Interviewer: A binder has to displace water from a surface that mixes greasy, polar and charged groups, and repay each with a suitable partner. Here that surface belongs to a thioredoxin-like fold domain-containing protein from Bacteroidales.

The target sequence is: MKYLKYFLLAGIVLITSSSYTTGTSKVSEGIYPGNLMPDLKLENEEGSKLDLKYLRGVKVLVNFWAAYDADSHMKNVLLWNALKKEKNPLVMVSVAFDRNKAVFEKTLSMDGIDKAYQFLDMNGNDSEIYQKYQLGKGFKNYLIDENGVIIAMNLTPARLNEILENETL

The starting minibinder, of 64 residues, is: MSKRERRRRIIRKARKLRKLFDEEEAKAYERFLERLERREDDDDDDEYLEVMKEFLKGFGIDVD

Predicted starting complex, target first:
Amino acid sequence: MKYLKYFLLAGIVLITSSSYTTGTSKVSEGIYPGNLMPDLKLENEEGSKLDLKYLRGVKVLVNFWAAYDADSHMKNVLLWNALKKEKNPLVMVSVAFDRNKAVFEKTLSMDGIDKAYQFLDMNGNDSEIYQKYQLGKGFKNYLIDENGVIIAMNLTPARLNEILENETL
Amino acid sequence: MSKRERRRRIIRKARKLRKLFDEEEAKAYERFLERLERREDDDDDDEYLEVMKEFLKGFGIDVD
């Protein structure tokens, strides 16, 4: 196994963690791997609220999608199904950008996906989230670690399974 | 019916869902369907088509 790449990420930490703070161990907020993912404050159709920063302590897969975008719709289904098969305590959070609430609700019902962490932003491409994550260039997903740091993006189900296997052994 | 003929039938029926979307959304939806229609067949298409079939069924469109 090539721990050198992990040790380059942890090696930056190792050099700084030789009992000294070198001043760059802080994680910048941003939308790319290595960044602290900006907070998401969401409310689902049942009135349940989610604040992403309250999920520290577990890994989270954040998926952005829309029913009108069949590729991201398929990924929402397939990623959710892959996580149901895993023993790992990974939480999936999804945000859809369809402007028609009935389309969103019907899509989830037919997909057989639990609504608990499925959210709708009816502002579509006018959404603050949509603009901040640059979803006009394509819908994306993010895997964030227990500290809220983005460790991967744009995962397929196969790539997600690889990551989960390697982390848990 | 061949796998390619089944795909084209599903895509043709999927175009009926365009009316669920506003104009910008519908353009994105149609662009995806056009790419799927032109793409050479591969094993990943089966997963796409199954998701699409369930989606169509949910809106009352029978694929088979």
């Amino acid at each position: 196994m090539k721990y050198l790449k992990y040790f380059l990420l942890a090696g930056i930490v190792l050099i700084t963690s030789s009992s000294y703070t070198t001043g760059t161990s802080k994680v910048s907020e941003g939308i790319y791997p290595g960044n602290l993912m900006p907070d998401l404050k969401l409310e689902n159709e049942e009135g349940s609220k989610l604040d992403l920063k309250y999920l520290r302590g577990v890994k989270v897969l954040v998926n952005f999608w829309a029913a009108y975008d069949a590729d991201s719709h398929m990924k929402n289904v397939l990623l959710w199904n892959a996580l149901k098969k895993e023993k790992n305590p990974l939480v999936m959070v999804s945000v859809a950008f369809d402007r028609n609430k009935a389309v969103f609700e019907k899509t989830l019902s037919m997909d057989g996906i639990d609504k608990a962490y499925q959210f709708l932003d009816m502002n579509g491409n006018d959404s603050e989230i949509y603009q901040k994550y640059q979803l006009g260039k394509g819908f994306k997903n993010y895997l964030i670690d227990e500290n809220g740091v983005i460790i991967a993006m744009n995962l397929t189900p196969a790539r997600l399974n690889e990551i989960l296997e390697n982390e848990t052994l | 019916m061949s796998k390619r003929e089944r795909r084209r039938r599903i895509i043709r029926k999927a175009r009926k869902l365009r009316k669920l979307f506003d104009e910008e959304e519908a353009k994105a939806y149609e662009r995806f369907l056009e790419r799927l229609e032109r793409r050479e067949d591969d094993d990943d298409d089966d997963e796409y088509l199954e998701v699409m079939k369930e989606f169509l069924k949910g809106f009352g469109i029978d694929v088979d």

What kind of evidence do we have?

Designer: All structures and outcomes here are computed, and only experiments could confirm them.

Interviewer: True or false: the binder edits Y48I+F59E would cost some binding.

Designer: True, predicted binding falls. Both remove aromatic rings from helix 3. Neither the start nor this mutant has a reliable placement on the target, so contacts can't explain the loss.

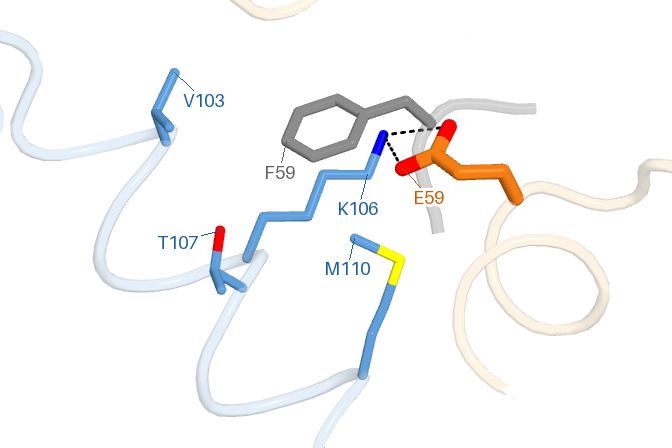
Binder edit F59E is shown with the old side chain gray, the new one orange, and target V103, K106, T107 and M110 blue. Each close-up shows one of several predicted models, with close polar atoms joined by dashes; the text follows the consensus of the predictions, so the two can differ.

Interviewer: Is binding impaired by G58I?

Designer: Yes, it's predicted to be weaker. Helix 3 gains a branched side chain where it had none, but the binder's position stays uncertain.

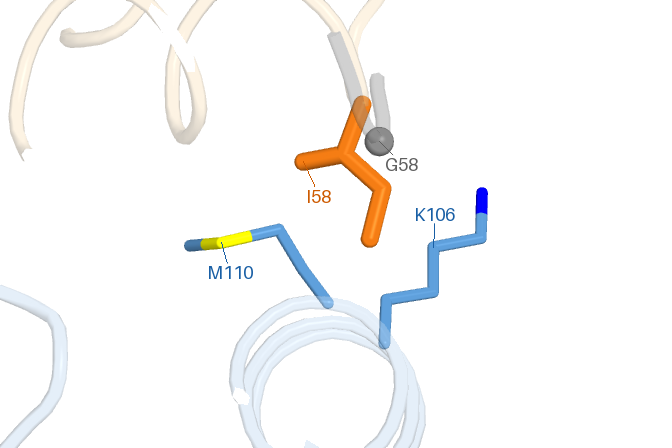
G58I is shown with target K106 and M110.

Interviewer: Briefly: F21W+E25I and binding?

Designer: Impairs it, in the prediction. A loop ring grows and helix 2 loses a negative charge, with no dependable contacts to interpret.

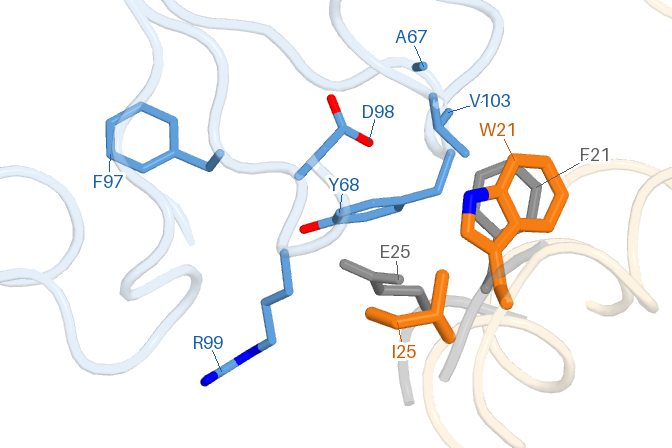
F21W+E25I is shown with target residues including Y68, F97 and R99.

Interviewer: True or false: V51D+M52F would weaken binding.

Designer: True, modelled binding drops. Helix 3 trades a small nonpolar group for an acid and a flexible chain for a ring. The placement remains unresolved.

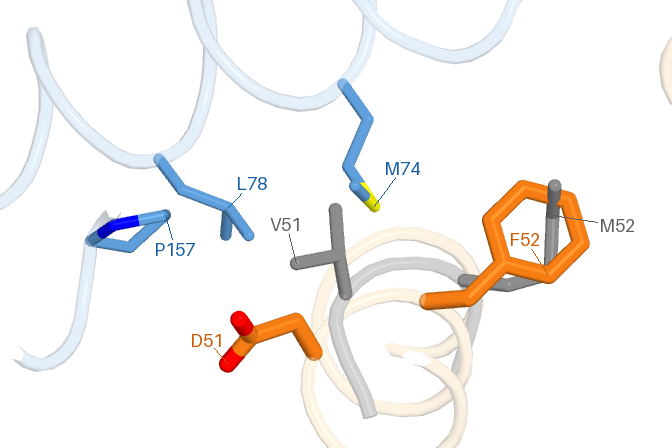
V51D+M52F is shown with target M74, L78 and P157, the old binder laid onto the new pose.

Interviewer: Does F21N impair binding?

Designer: Yes, it's expected to. A small polar amide replaces the loop's ring, again without a trustworthy complex to explain the result.

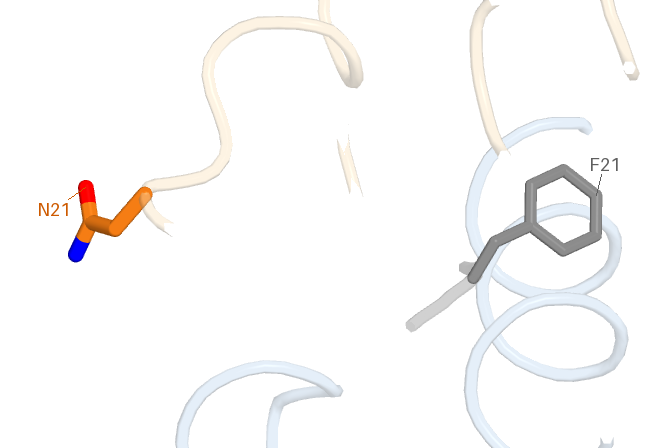
F21N is shown with the old binder laid onto the new pose and no target residue near enough to draw.

Interviewer: What does L20G+F21I do to binding?

Designer: It lowers predicted binding. Glycine may loosen the end of helix 1, and the adjoining loop loses its ring, but no reliable contacts support a cause. The start remains the best design so far.

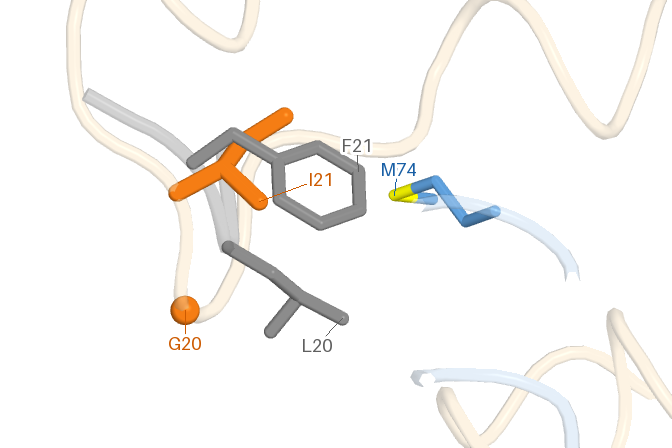
L20G+F21I is shown with target M74, the old binder laid onto the new pose.

Interviewer: True or false: Y29F+F32S would cost some binding.

Designer: False; predicted binding improves greatly, and the binder takes a definite position. In helix 2, F29 rests against target Y68, and their backbones hydrogen-bond. S32 fits against target D69 and A70, hydrogen-bonding to the latter's backbone. A small serine plausibly lets the helix approach where phenylalanine could not, though neither edit is tested alone. Both carry forward.

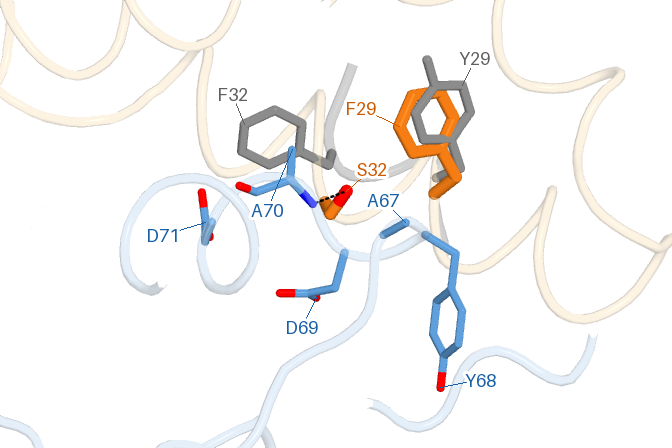
Y29F+F32S is shown with target A67 through D71.

Interviewer: Is binding impaired by E25I+L33F?

Designer: Yes, severely in the prediction, and the placement becomes uncertain again. In helix 2, E25 lies against target Y68 and R99 and hydrogen-bonds to the R99 backbone, while L33 only grazes target A70. Isoleucine's side chain can't make that bond, and phenylalanine may crowd the helix's approach. Either could be responsible.

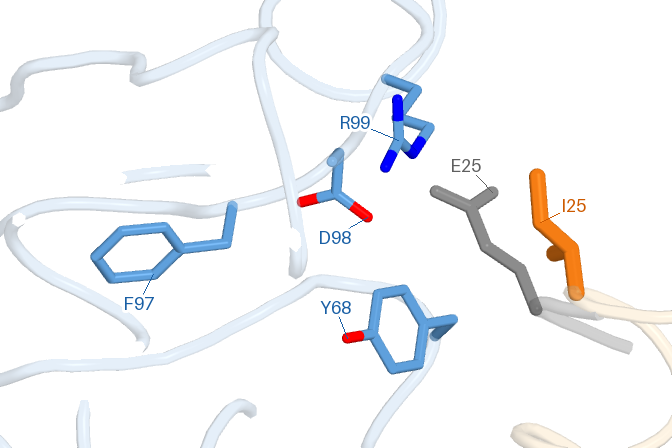
E25I is shown with target Y68, F97, D98 and R99.

Interviewer: Briefly: L36W and binding?

Designer: Improves it, as modelled. This helix 2 leucine touches target A70, whereas tryptophan reaches target M74, whose flexible, sulfur-bearing chain probably suits a broad ring. Binder R39 takes over from R35 in a salt bridge to target D71, and binder D44 gains a hydrogen bond to the backbone of target A158. L36W is kept.

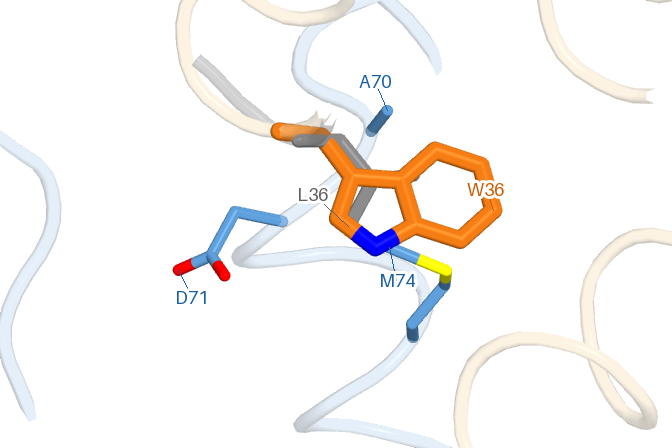
L36W is shown with target A70, D71 and M74.

Interviewer: True or false: F29Y+W36Y would give up some binding.

Designer: False; predicted binding is about the same. Y29 preserves the packing and backbone bond with target Y68, and Y36 still meets target M74, while contacts elsewhere come and go. Both positions seem to tolerate another aromatic, which hints that serine mattered more in Y29F+F32S. The best design so far keeps F29 and W36.

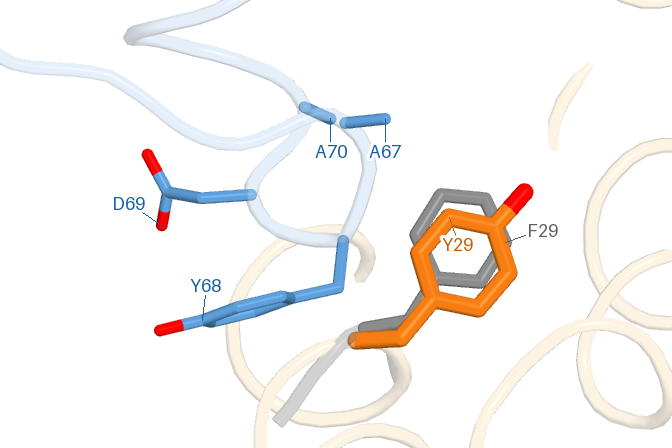
F29Y is shown with target A67, Y68, D69 and A70.

Interviewer: Does L20G+V51F impair binding?

Designer: Yes, the computed loss is large. In helix 3, V51 nestles among target M74, V77 and L78, but F51 meets only V77, and binder W36 loses target M74. The ring may be too bulky there. In helix 1, G20 exchanges leucine's glancing contacts for a backbone hydrogen bond to target N100, but glycine could also destabilize the helix.

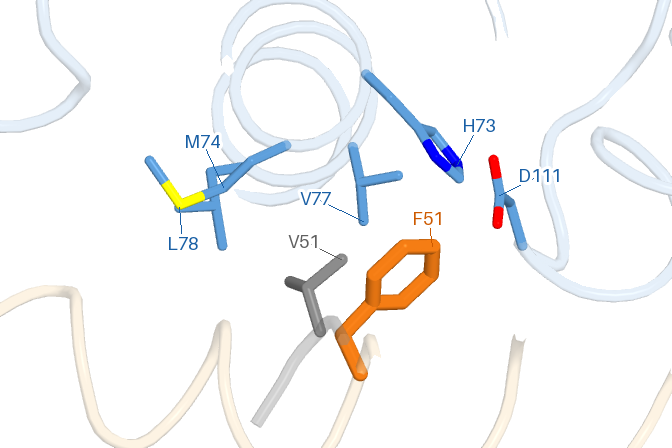
V51F is shown with target residues including M74, V77 and L78.

Interviewer: How does M52L+F55M affect binding?

Designer: It's predicted to weaken it. In helix 3, M52 touches target M74, while L52 finds no lasting partner. F55 spans target H73, T107 and M110, and M55 retains only H73. Reduced reach at one position and reduced breadth at the other probably thin the packing.

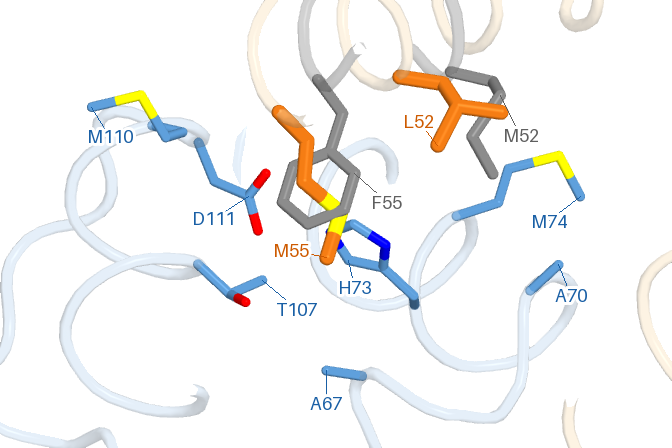
M52L+F55M is shown with target residues including H73, M74, T107 and M110.

Interviewer: True or false: A28I+S32N would cost some binding.

Designer: True, and the predicted loss is large. I28 touches target Y68, as alanine does. N32 keeps target D69 but loses A70, hydrogen-bonding to the backbone of target D71 instead. Both edits add bulk where helix 2 runs close to the target, so they may push it out of position. Binder R35 also loses its salt bridge to target D69.

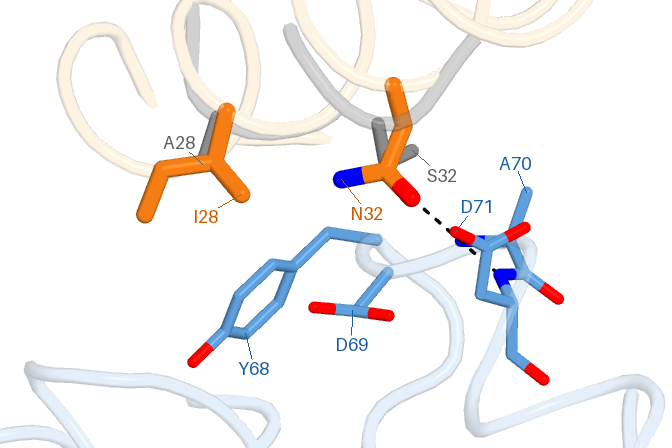
A28I+S32N is shown with target Y68, D69, A70 and D71.

Interviewer: Is binding impaired by D22L?

Designer: No, it's roughly preserved in the prediction. The loop's D22 forms a salt bridge with target R99, while leucine makes no stable contact, and binder E24 loses its bridge to R99 too. Such pairs may add little, since water competes for the charges, or a new contact between binder F59 and target M110 may compensate. The edit isn't kept.

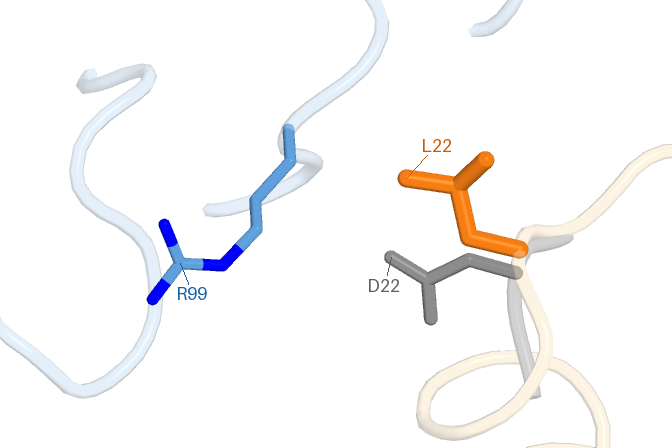
D22L is shown with target R99.

Interviewer: Briefly: E25P+G58A and binding?

Designer: Predicted binding falls sharply, and the mutant has no reliable placement. Proline removes the glutamate that engages target Y68 and R99, and may distort helix 2. G58 only brushes target K106 and M110, but the alanine's share of the loss can't be separated.

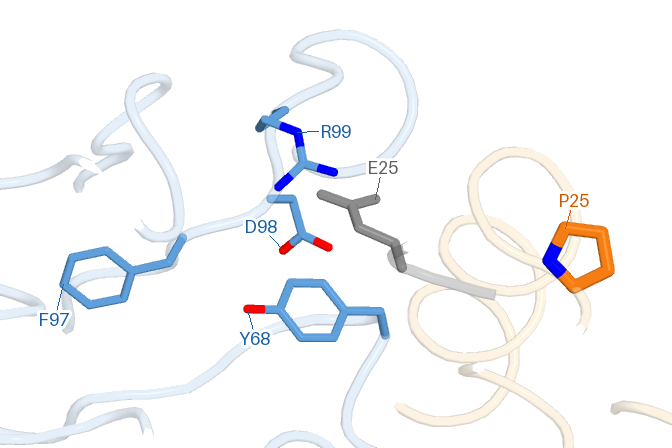
E25P is shown with target Y68, F97, D98 and R99, the mutant laid onto the earlier design's pose.

Interviewer: True or false: D44Y+Y48K would weaken binding.

Designer: False; it's predicted to gain binding. The loop's D44 touches target P157 and hydrogen-bonds to the A158 backbone. Y44 covers target L78, P157 and A158 and hydrogen-bonds to N161, so its ring and hydroxyl seem to suit a nonpolar patch with a polar rim. In helix 3, K48 keeps tyrosine's contacts with target M74 and L78 but gives up K75 and P157. Binder E47 gains a hydrogen bond to target N81, and binder R35 regains target D71. The edits share the credit and both carry forward.

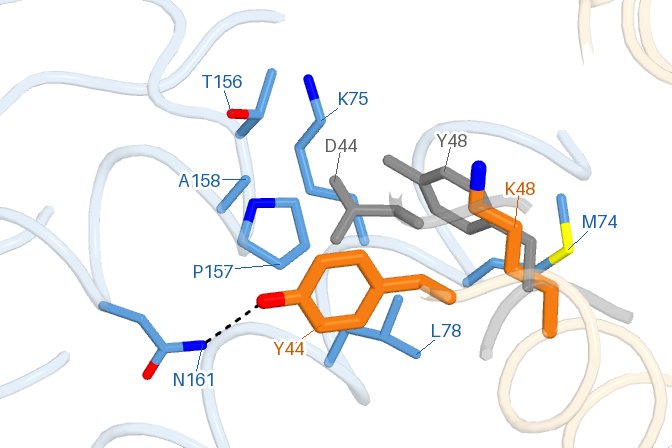
D44Y+Y48K is shown with target residues including M74, L78, P157, A158 and N161.

Interviewer: Does R35P+E47S impair binding?

Designer: Yes, heavily, as computed. R35 forms salt bridges with target D69 and D71; proline loses both and may kink helix 2. In helix 3, S47 still touches target L78 but seems too short to bond with N81. Binder Y44 also loses target A158 and N161. Neither edit is kept.

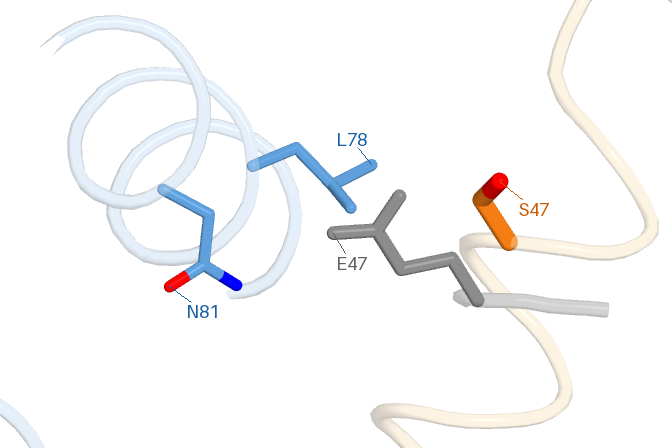
E47S is shown with target L78 and N81.

Interviewer: Which design is best overall?

Designer: The one carrying Y29F+F32S+L36W+D44Y+Y48K, with a confidently modelled interface and far better predicted binding than the start.

Its sequence is: MSKRERRRRIIRKARKLRKLFDEEEAKAFERSLERWERREDDDYDDEKLEVMKEFLKGFGIDVD

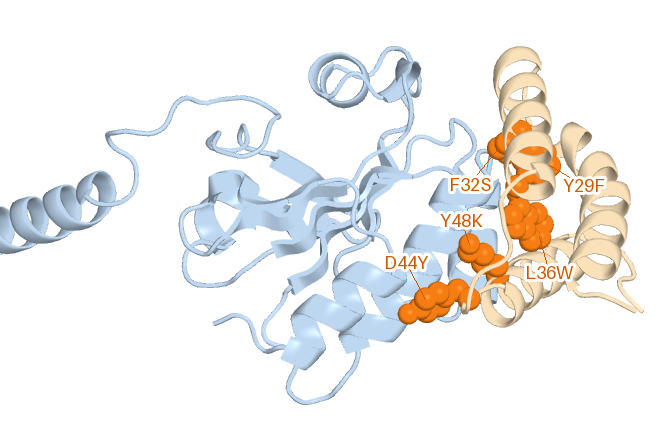
The whole final complex is shown with the target pale blue, the binder pale orange, and side chains that differ from the start as orange spheres.

Interviewer: What does this target want from a binder?

Designer: The predictions favor a helix lying close along target Y68 to D71, with small residues at binder positions 28 and 32, an aromatic at 29, and S32 bonding to the target backbone. On either side, they favor binder E25 against target R99 and binder R35 against the target's acidic D69 and D71. The salt bridge from binder D22 appears dispensable.

Around target H73, M74 and L78, they favor fitted nonpolar packing: an aromatic at binder position 36, compact V51, long M52 and broad F55. Binder Y44, together with K48, extends the packing to target A158 and adds a bond to N161.

They disfavor extra bulk at binder positions 28, 32 and 51, proline in helix 2, and trimming 52 and 55. Those warnings come from paired edits, so each position's own share remains an inference.